# Side-chain changes in a minibinder for a GatB/YqeY domain

The target is a GatB/YqeY domain-containing protein.

Target sequence: MDLVQQLNDDLKDAMKKGEKEKLSIVRMLKAGMMNEKVKLGHDLSDSEAVEVVNREIKQHKDSIEQFTAGKRDDLVKEQTKELDILKKYAPKQLSPAEVKKVVEETAKQLGTKSKSDFGKLMGAVMGKLKGKADGNDVKKAVNDTLS

Starting binder: SIREGTARGLKNILAPFQGMFKAYKKKIKPKKRAFFERILKEAQDVIKAAEKAGTDKEFNALANKAVAVLKHFKREFDAWLDPYFASQ

A model of the two together, with the target as the first chain:
Amino acid sequence: MDLVQQLNDDLKDAMKKGEKEKLSIVRMLKAGMMNEKVKLGHDLSDSEAVEVVNREIKQHKDSIEQFTAGKRDDLVKEQTKELDILKKYAPKQLSPAEVKKVVEETAKQLGTKSKSDFGKLMGAVMGKLKGKADGNDVKKAVNDTLS
Amino acid sequence: SIREGTARGLKNILAPFQGMFKAYKKKIKPKKRAFFERILKEAQDVIKAAEKAGTDKEFNALANKAVAVLKHFKREFDAWLDPYFASQ
């Protein structure tokens, strides 16, 4: 799947249909990809475009946490709407429960049981899940598994 | 704190708006470029003022002003983006 081409197609579709919220997100992602292209000095590979999307998702999750701490439910709602649209453009992500299951299975395969095994287990799981899971979810599951 | 959470969230909205402006800056005519720069600076300054607020009342007023300024930028920048993408 070519994510850049998907964004170009969705831009045109959202403009025709007047889907303002989707259009706003597609424009944000295209701007992020333009900036990344300049930074890297070449056209983005599909994996590099996916990383731009994942970075935006992470930033929105952080904003939701921050506005929740600030008791700004109005802003939490707005950020959540944007996050739901952003997730459409990411590769299918494993849920925290699915991540936990993979981490537990990997720990069993490696025989890792103690906190000294953190790096070994973390490295193995990150290799298996590259691009498919939130790094914070993986870290939490590894810590929980080795506790 | 409540104030710190709100201020950090507002900065997280401002940063990608600054990124959007950066991405298109050289394609925006100088007069309009200065206009966008002014709105983004106002948002940044209002957020900084909110961080220095002496009371919750002052903080909330400044935080709401920052939200309004950020939404103003978004509306104006989208209005610039509409014909730009239509011509591509």
């Amino acid at each position: 799947m070519d994510l850049v081409q998907q964004l170009n197609d969705d831009l045109k579709d959202a403009m025709k249909k007047g889907e303002k919220e989707k259009l706003s997100i597609v424009r944000m992602l295209k701007a992020g990809m333009m900036n990344e292209k300049v930074k890297l000095g070449h056209d983005l590979s599909d994996s590099e475009a996916v990383e731009v999307v994942n970075r935006e998702i992470k930033q929105h999750k952080d904003s939701i946490e921050q506005f929740t701490a600030g008791k700004r439910d109005d802003l939490v709602k707005e950020q959540t709407k944007e996050l739901d649209i952003l997730k459409k453009y990411a590769p299918k992500q494993l849920s925290p429960a699915e991540v936990k299951k993979v981490v537990e299975e990997t720990a069993k395969q490696l025989g890792t049981k103690s906190k000294s095994d953190f790096g070994k287990l973390m490295g193995a799981v990150m290799g298996k899940l590259k691009g498919k899971a939130d790094g914070n979810d993986v870290k939490k599951a590894v810590n929980d598994t080795l506790s | 704190s409540i104030r710190e959470g709100t201020a950090r969230g507002l900065k997280n909205i401002l940063a990608p708006f600054q990124g959007m402006f950066k991405a298109y800056k050289k394609k925006i005519k100088p007069k309009k470029r200065a206009f966008f720069e002014r709105i983004l600076k106002e948002a940044q300054d209002v957020i900084k003022a909110a961080e220095k607020a002496g009371t919750d009342k002052e903080f909330n007023a400044l935080a709401n002003k920052a939200v309004a300024v950020l939404k103003h930028f978004k509306r104006e920048f989208d209005a610039w983006l509409d014909p730009y993408f239509a011509s591509q």

All structures and binding outcomes here are computed predictions, untested by experiment.

## Trial 1: A23G/D82Y

Binder A23 rests against target A31 and M34, and binder D82 forms a salt bridge with target R27. Does A23G/D82Y gain or lose affinity relative to the parent sequence, the best design so far?

It loses a great deal of predicted affinity. G23 makes a backbone hydrogen bond to target N35, and Y82 lies against target M15, L23 and R27. Losing the methyl group, the charge pair or both may be responsible.

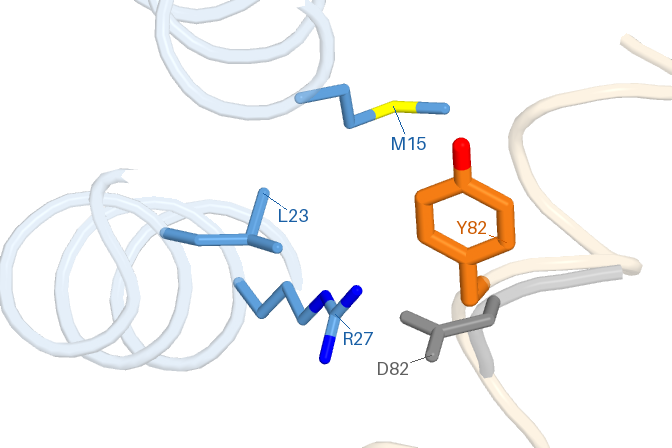
D82Y, with the old side chain gray, the new one orange, and target M15, L23 and R27 blue. Only one of the repeated predictions is pictured each time, with dashes for its possible hydrogen bonds; a bond that most other predictions lack is treated as absent in the text.

## Trial 2: V67Y/L81E

Binder V67 touches target L75, and binder L81 touches target R27. Does V67Y/L81E strengthen, weaken or preserve binding?

It preserves predicted binding, and the parent sequence stays. Both contacts survive, and E81 adds a salt bridge to R27, perhaps offset by the bridge lost between binder K71 and target E78.

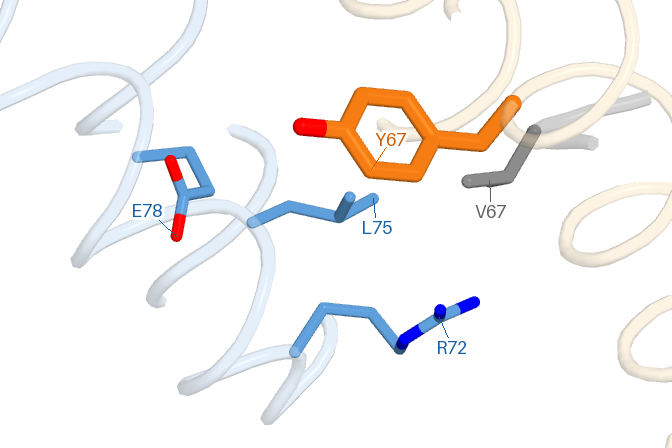
V67Y beside target R72, L75 and E78.

## Trial 3: G19S/K71R

Binder G19 makes a backbone hydrogen bond to target N35, while binder K71 pairs with target E78. Does G19S/K71R raise, lower or preserve binding?

It raises predicted binding and becomes the parent sequence. Both interactions persist, and the serine hydroxyl adds a hydrogen bond to N35. Elsewhere, binder T6 meets target F67 and binder R8 pairs with target D62. Serine may fit better, though neither change is tested alone.

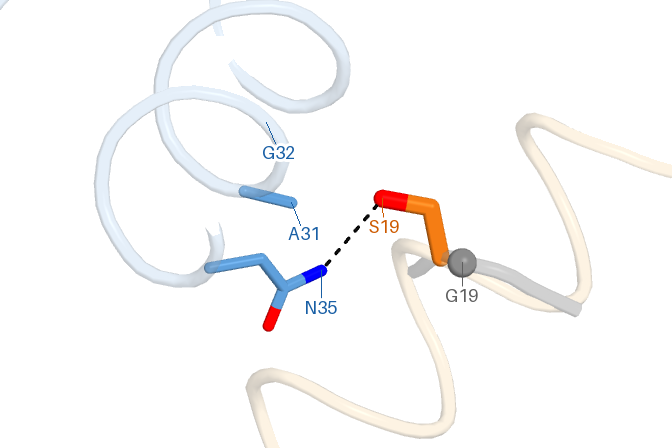
G19S beside target A31, G32 and N35.

## Trial 4: S19T/K22R

Binder S19 hydrogen-bonds to target N35, which binder K22 also touches. True or false: S19T/K22R and the parent sequence bind about equally?

True, as modelled. T19 rests against N35 without the hydrogen bonds, and R22 only grazes it. Close packing can apparently substitute for those bonds.

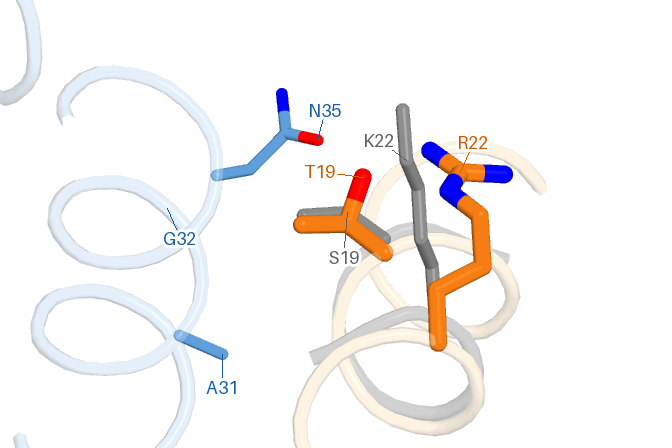
S19T/K22R near target A31, G32 and N35.

## Trial 5: Y24A/N64K

Binder Y24 leans on target M34, and binder N64 hydrogen-bonds to target R72. Is Y24A/N64K likely to make the binder stickier?

No, it is predicted to be far less sticky. A24 still reaches M34, but K64 has no stable partner. Removing the ring probably reduces buried surface, and lysine may be repelled by R72.

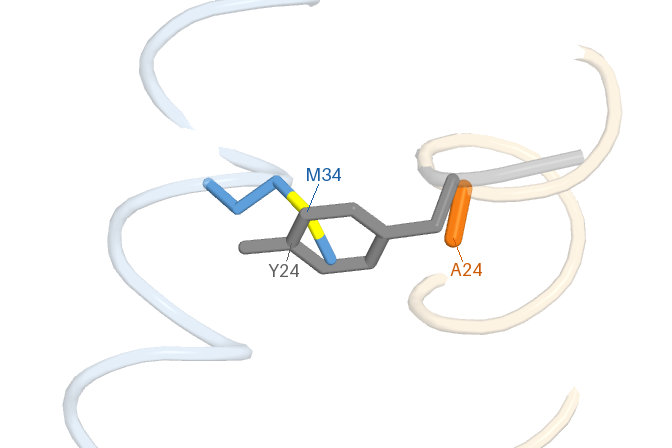
Y24A at target M34, with the old binder overlaid on the new pose.

## Trial 6: G5S/Y24F/F85M

Binder G5 grazes target Q66, binder Y24 touches target M34, and binder F85 covers target L11, M15 and R27. Does G5S/Y24F/F85M gain or lose affinity?

Predicted affinity falls sharply. S5 meets target A69, F24 touches target A31 and M34, and M85 moves to target K30 and M34. Leaving the nonpolar L11 and M15 patch may hurt, as may losing the tyrosine hydroxyl.

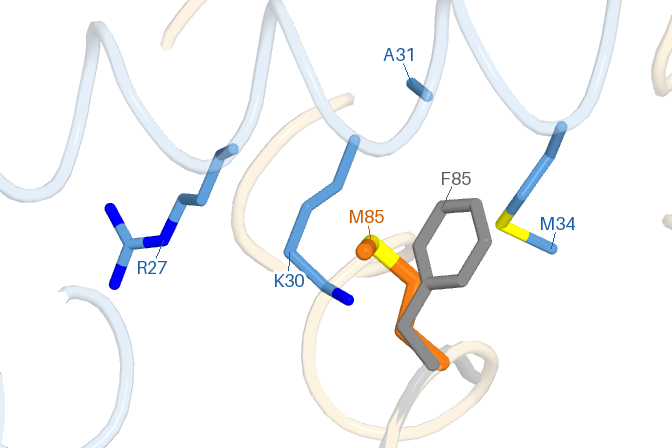
F85M near target R27, K30, A31 and M34, with the old binder overlaid.

## Trial 7: M20W/L81Y

Binder M20 lies across target R27, M28 and A31, and binder L81 also touches R27. Does M20W/L81Y strengthen, weaken or preserve binding?

It preserves it, by this prediction. W20 keeps M28 and A31, while Y81 spans target R27 and K30. Both sites seem to accept large rings without net benefit.

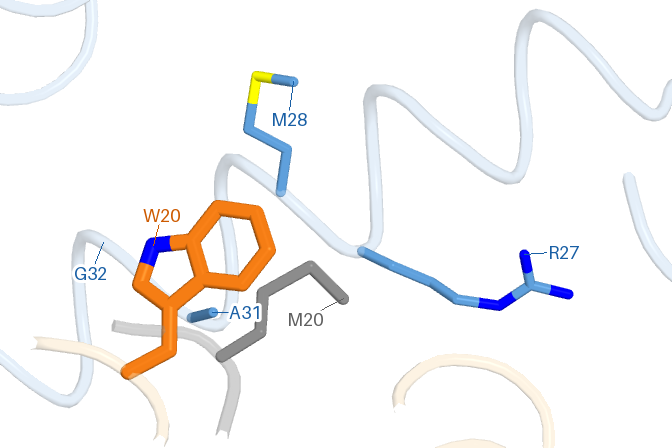
M20W among target R27, M28, A31 and G32.

## Trial 8: T6P/N12Y

Binder T6 touches target F67, and binder N12 hydrogen-bonds to target D62 and S63. Does T6P/N12Y raise, lower or preserve binding?

Predicted binding is preserved. P6 makes only glancing contact, while Y12 lies against target Q59, D62 and S63. That packing, with a new bridge from binder D78 to target R27, may offset the lost bonds.

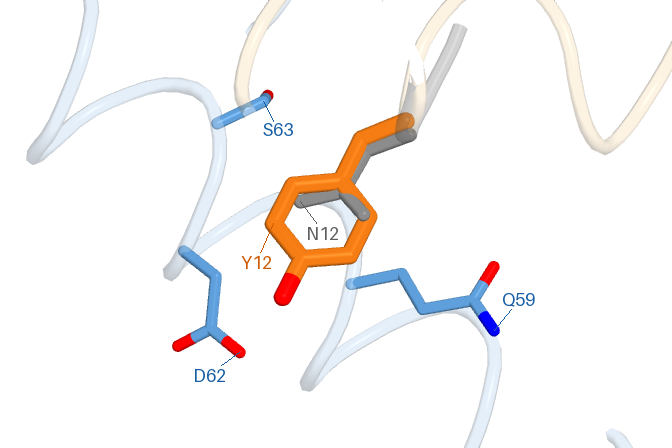
N12Y beside target Q59, D62 and S63.

## Trial 9: P16W/A23L

Binder P16 touches target M28, and binder A23 sits against target A31 and M34. True or false: P16W/A23L binds about as well as the parent sequence?

False; its computed binding is far worse. W16 keeps M28, but L23 trades M34 for target N35, and binder S19 loses its hydrogen bonds to N35. The added bulk plausibly displaces the binder's first helix.

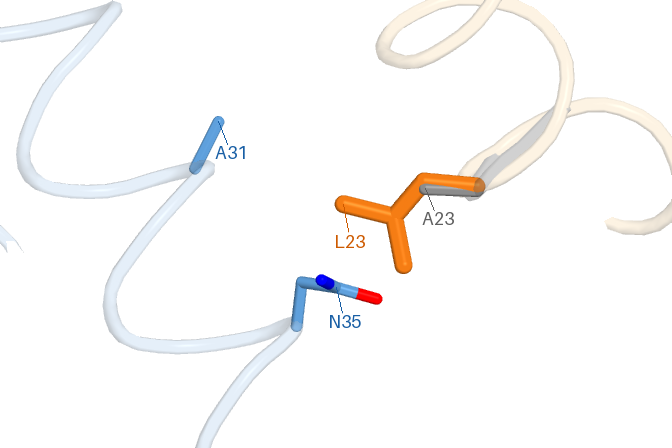
A23L near target A31 and N35, with the old binder overlaid.

## Trial 10: G5A/R71K/F85D

Binder G5 grazes target Q66, binder R71 pairs with target E78, and binder F85 covers target L11, M15 and R27. Is G5A/R71K/F85D likely to make the binder stickier?

No, predicted binding is about unchanged. A5 touches target Q66 and A69, and binder K71 keeps the salt bridge. D85 retains L11 and M15 while pairing with R27, suggesting that a negative charge can replace the ring.

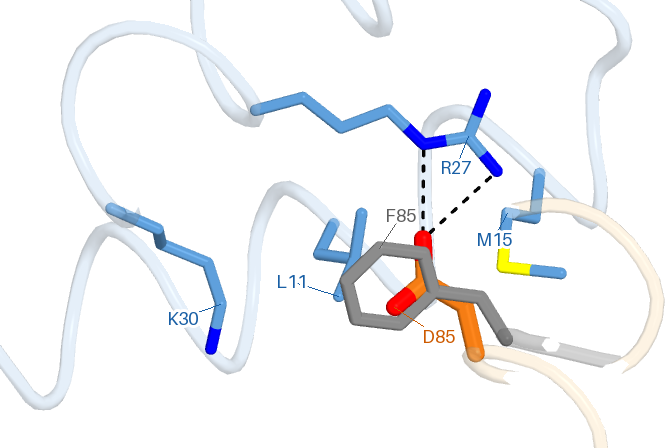
F85D among target L11, M15, R27 and K30.

## Trial 11: L10M/K22T/N64Y

Binder L10 and K22 touch target F67 and N35 respectively, and binder N64 hydrogen-bonds to target R72. Does L10M/K22T/N64Y gain or lose affinity?

Neither, as predicted. M10 keeps F67, T22 scarcely reaches N35, and Y64 has no lasting contact. The R72 bond seems dispensable, so trial 5's loss more likely reflects the missing ring or the added positive charge.

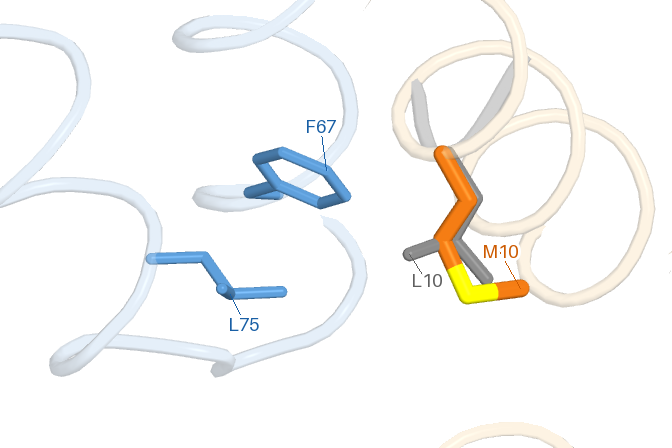
L10M beside target F67 and L75.

## Trial 12: S19K/R71K

Binder S19 hydrogen-bonds to target N35, and binder R71 pairs with target E78. Does S19K/R71K strengthen, weaken or preserve binding?

It greatly weakens predicted binding. The E78 bridge survives, but K19 keeps only the backbone bond to N35. Since trial 10 tolerates R71K, suspicion falls on K19, perhaps too long or too charged for a site that accepts serine and threonine.

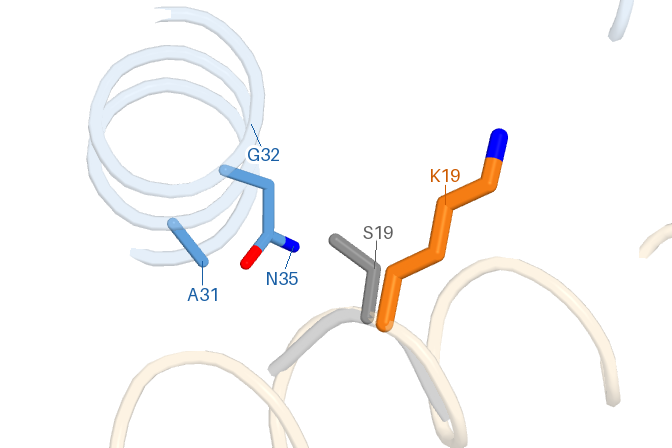
S19K near target A31, G32 and N35.

## Trial 13: M20V/V67E

Binder M20 covers target R27, M28 and A31, and binder V67 touches target L75. Does M20V/V67E raise, lower or preserve binding?

It lowers modelled binding. V20 reaches only A31. E67 keeps L75 and pairs with target R72, but sits near negatively charged target D74. Reduced packing and repulsion could both contribute.

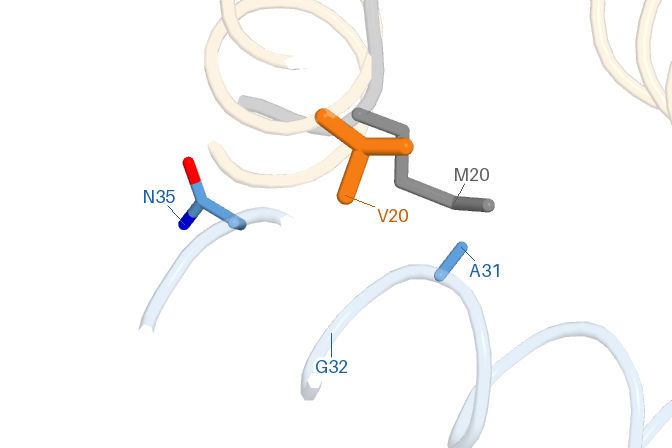
M20V near target A31, G32 and N35, with the old binder overlaid.

## Trial 14: R8M/A63G/L81R

Binder R8 pairs with target D62 and touches target Q66, binder A63 grazes target R72, and binder L81 rests on target R27. True or false: R8M/A63G/L81R leaves binding about equal?

False; predicted binding is far worse. M8 loses steady contact, G63 still grazes R72, and R81 puts positive charge against R27. Repulsion is a likely cost, and glycine may also loosen the binder's third helix.

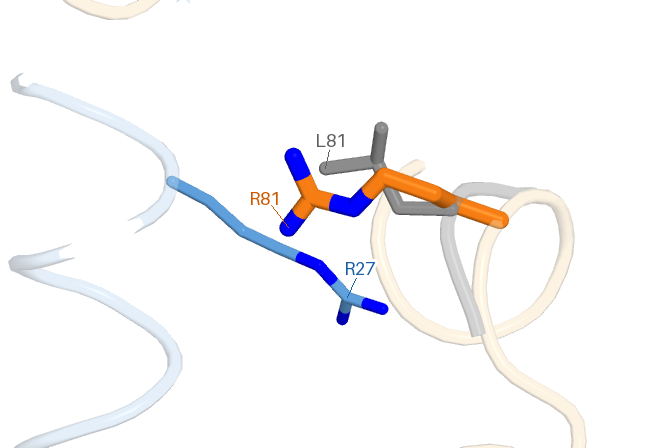
L81R beside target R27.

## Trial 15: I2R/G9D/L81A

Binder I2 grazes target A69 and G70, binder G9 grazes target S63 and F67, and binder L81 rests on target R27. Is I2R/G9D/L81A likely to make the binder stickier?

No, it is expected to be less sticky. R2 has no stable partner, D9 skims target Q66, and A81 still touches R27. Binder R8 loses target D62 and Q66, so a disturbed first helix may contribute.

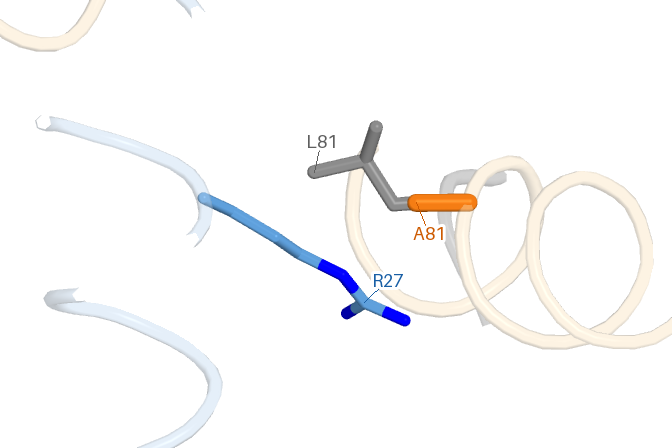
L81A beside target R27.

## Trial 16: R8K/P16Q/F85E

Binder R8 engages target D62 and Q66, binder P16 touches target M28, and binder F85 covers target L11, M15 and R27. Does R8K/P16Q/F85E gain or lose affinity?

It gains predicted affinity and becomes the parent sequence. K8 keeps only Q66, Q16 keeps M28, and E85 retains the ring's partners while adding a salt bridge to R27. Glutamate may combine reach with complementary charge, and replacing proline may steady the helix, but no change is isolated.

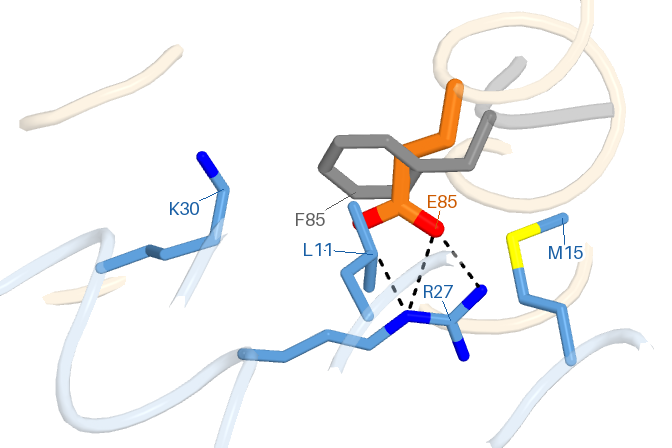
F85E among target L11, M15, R27 and K30.

## Trial 17: T6F/G9H/A23L

Binder T6 hydrogen-bonds to the backbone of target G70 and touches target R72. Binder G9 grazes target S63, Q66 and F67, while binder A23 contacts target A31, M34 and N35. Does T6F/G9H/A23L strengthen, weaken or preserve binding?

It weakens it, by this prediction. F6 moves onto target F67 and L75, H9 hydrogen-bonds to S63 and touches target F67 and Q79, and L23 lacks the backbone bond to N35. Binder L10 loses F67, suggesting that the larger residues displace existing contacts.

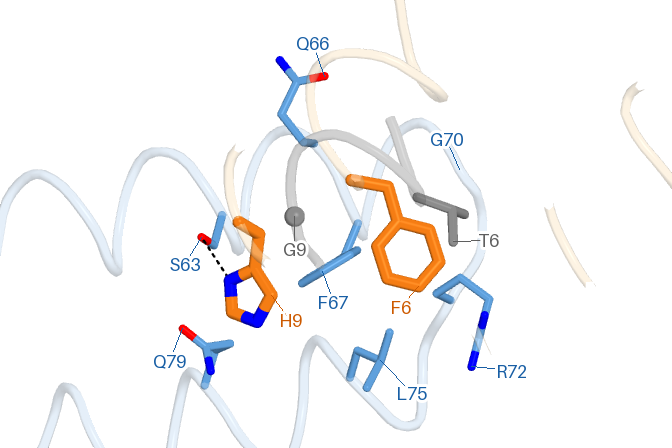
T6F/G9H near target S63, F67, G70, L75 and Q79.

## Trial 18: L10F/A23V/E85K

Binder L10 touches target F67, and binder A23 contacts target A31, M34 and N35. Binder E85 rests on target L11 and M15 and pairs with target R27. Does L10F/A23V/E85K raise, lower or preserve binding?

It lowers predicted binding. F10 adds target L75, V23 keeps its packing but lacks the N35 bond, and K85 has no stable contact. R27 probably repels the reversed charge.

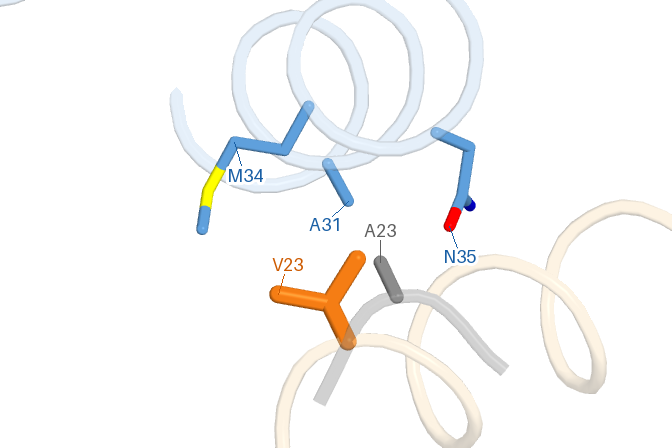
A23V beside target A31, M34 and N35.

## Trial 19: A23L/V67I/E85M

Binder A23 contacts target A31, M34 and N35, binder V67 touches target L75, and binder E85 engages target L11, M15 and R27. True or false: A23L/V67I/E85M and the parent sequence bind about equally?

False; the variant is predicted to bind far worse. L23 and I67 keep their predecessors' packing, but M85 loses R27, and binder positions 19 and 23 lose their backbone bonds to N35. Crowding and the missing salt bridge are plausible causes.

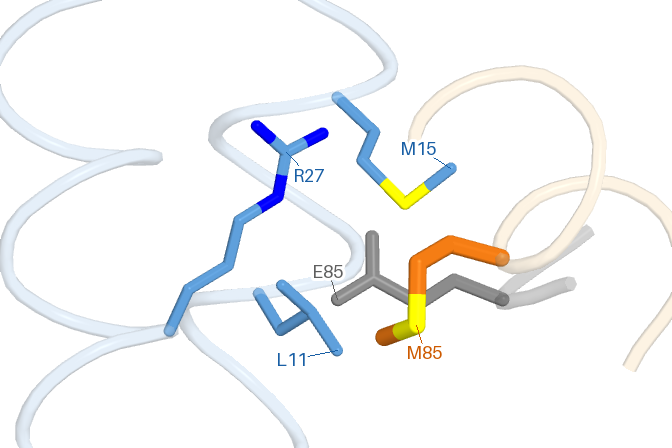
E85M beside target L11, M15 and R27.

## What this target wants from a binder

The best design comes from trial 16, carries R8K/P16Q/G19S/K71R/F85E, and is predicted to bind far better than the start, with a confidently modelled interface.

Final binder: SIREGTAKGLKNILAQFQSMFKAYKKKIKPKKRAFFERILKEAQDVIKAAEKAGTDKEFNALANKAVAVLRHFKREFDAWLDPYEASQ

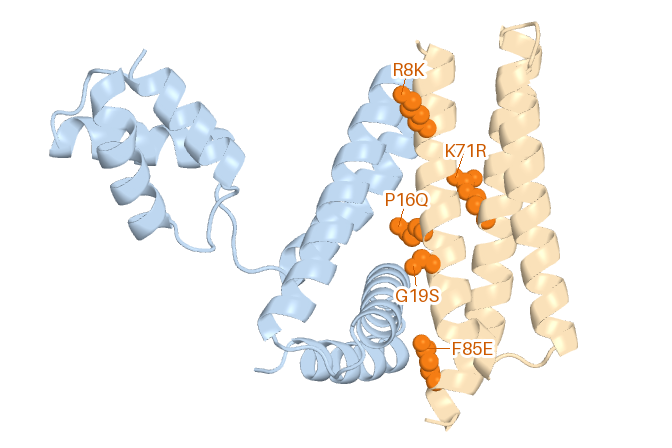
The final complex, with the target pale blue, the binder pale orange, and side chains that differ from the start as orange spheres.

Around target R27, the predictions favor negative charge, supplied by D78, D82 and E85 on the binder's third helix. Glutamate at 85 also covers target L11 and M15, while position 81 accepts leucine, glutamate or tyrosine. Along the same helix, valine or tyrosine at 67 meets target L75, and arginine or lysine at 71 pairs with target E78.

On the binder's first helix, they favor a close fit against target M28, A31, M34 and N35: serine or threonine at 19, a large nonpolar residue at 20, alanine at 23 and tyrosine at 24. Nonpolar binder L10 and I13 cover target F67.

The predictions disfavor positive charge at binder positions 19, 81 and 85, methionine at 85, smaller residues at 20 and 24, and loss of the acid at 82. Every variant replacing A23 also fares worse. Because the changes always come in groups, each of these preferences remains an inference.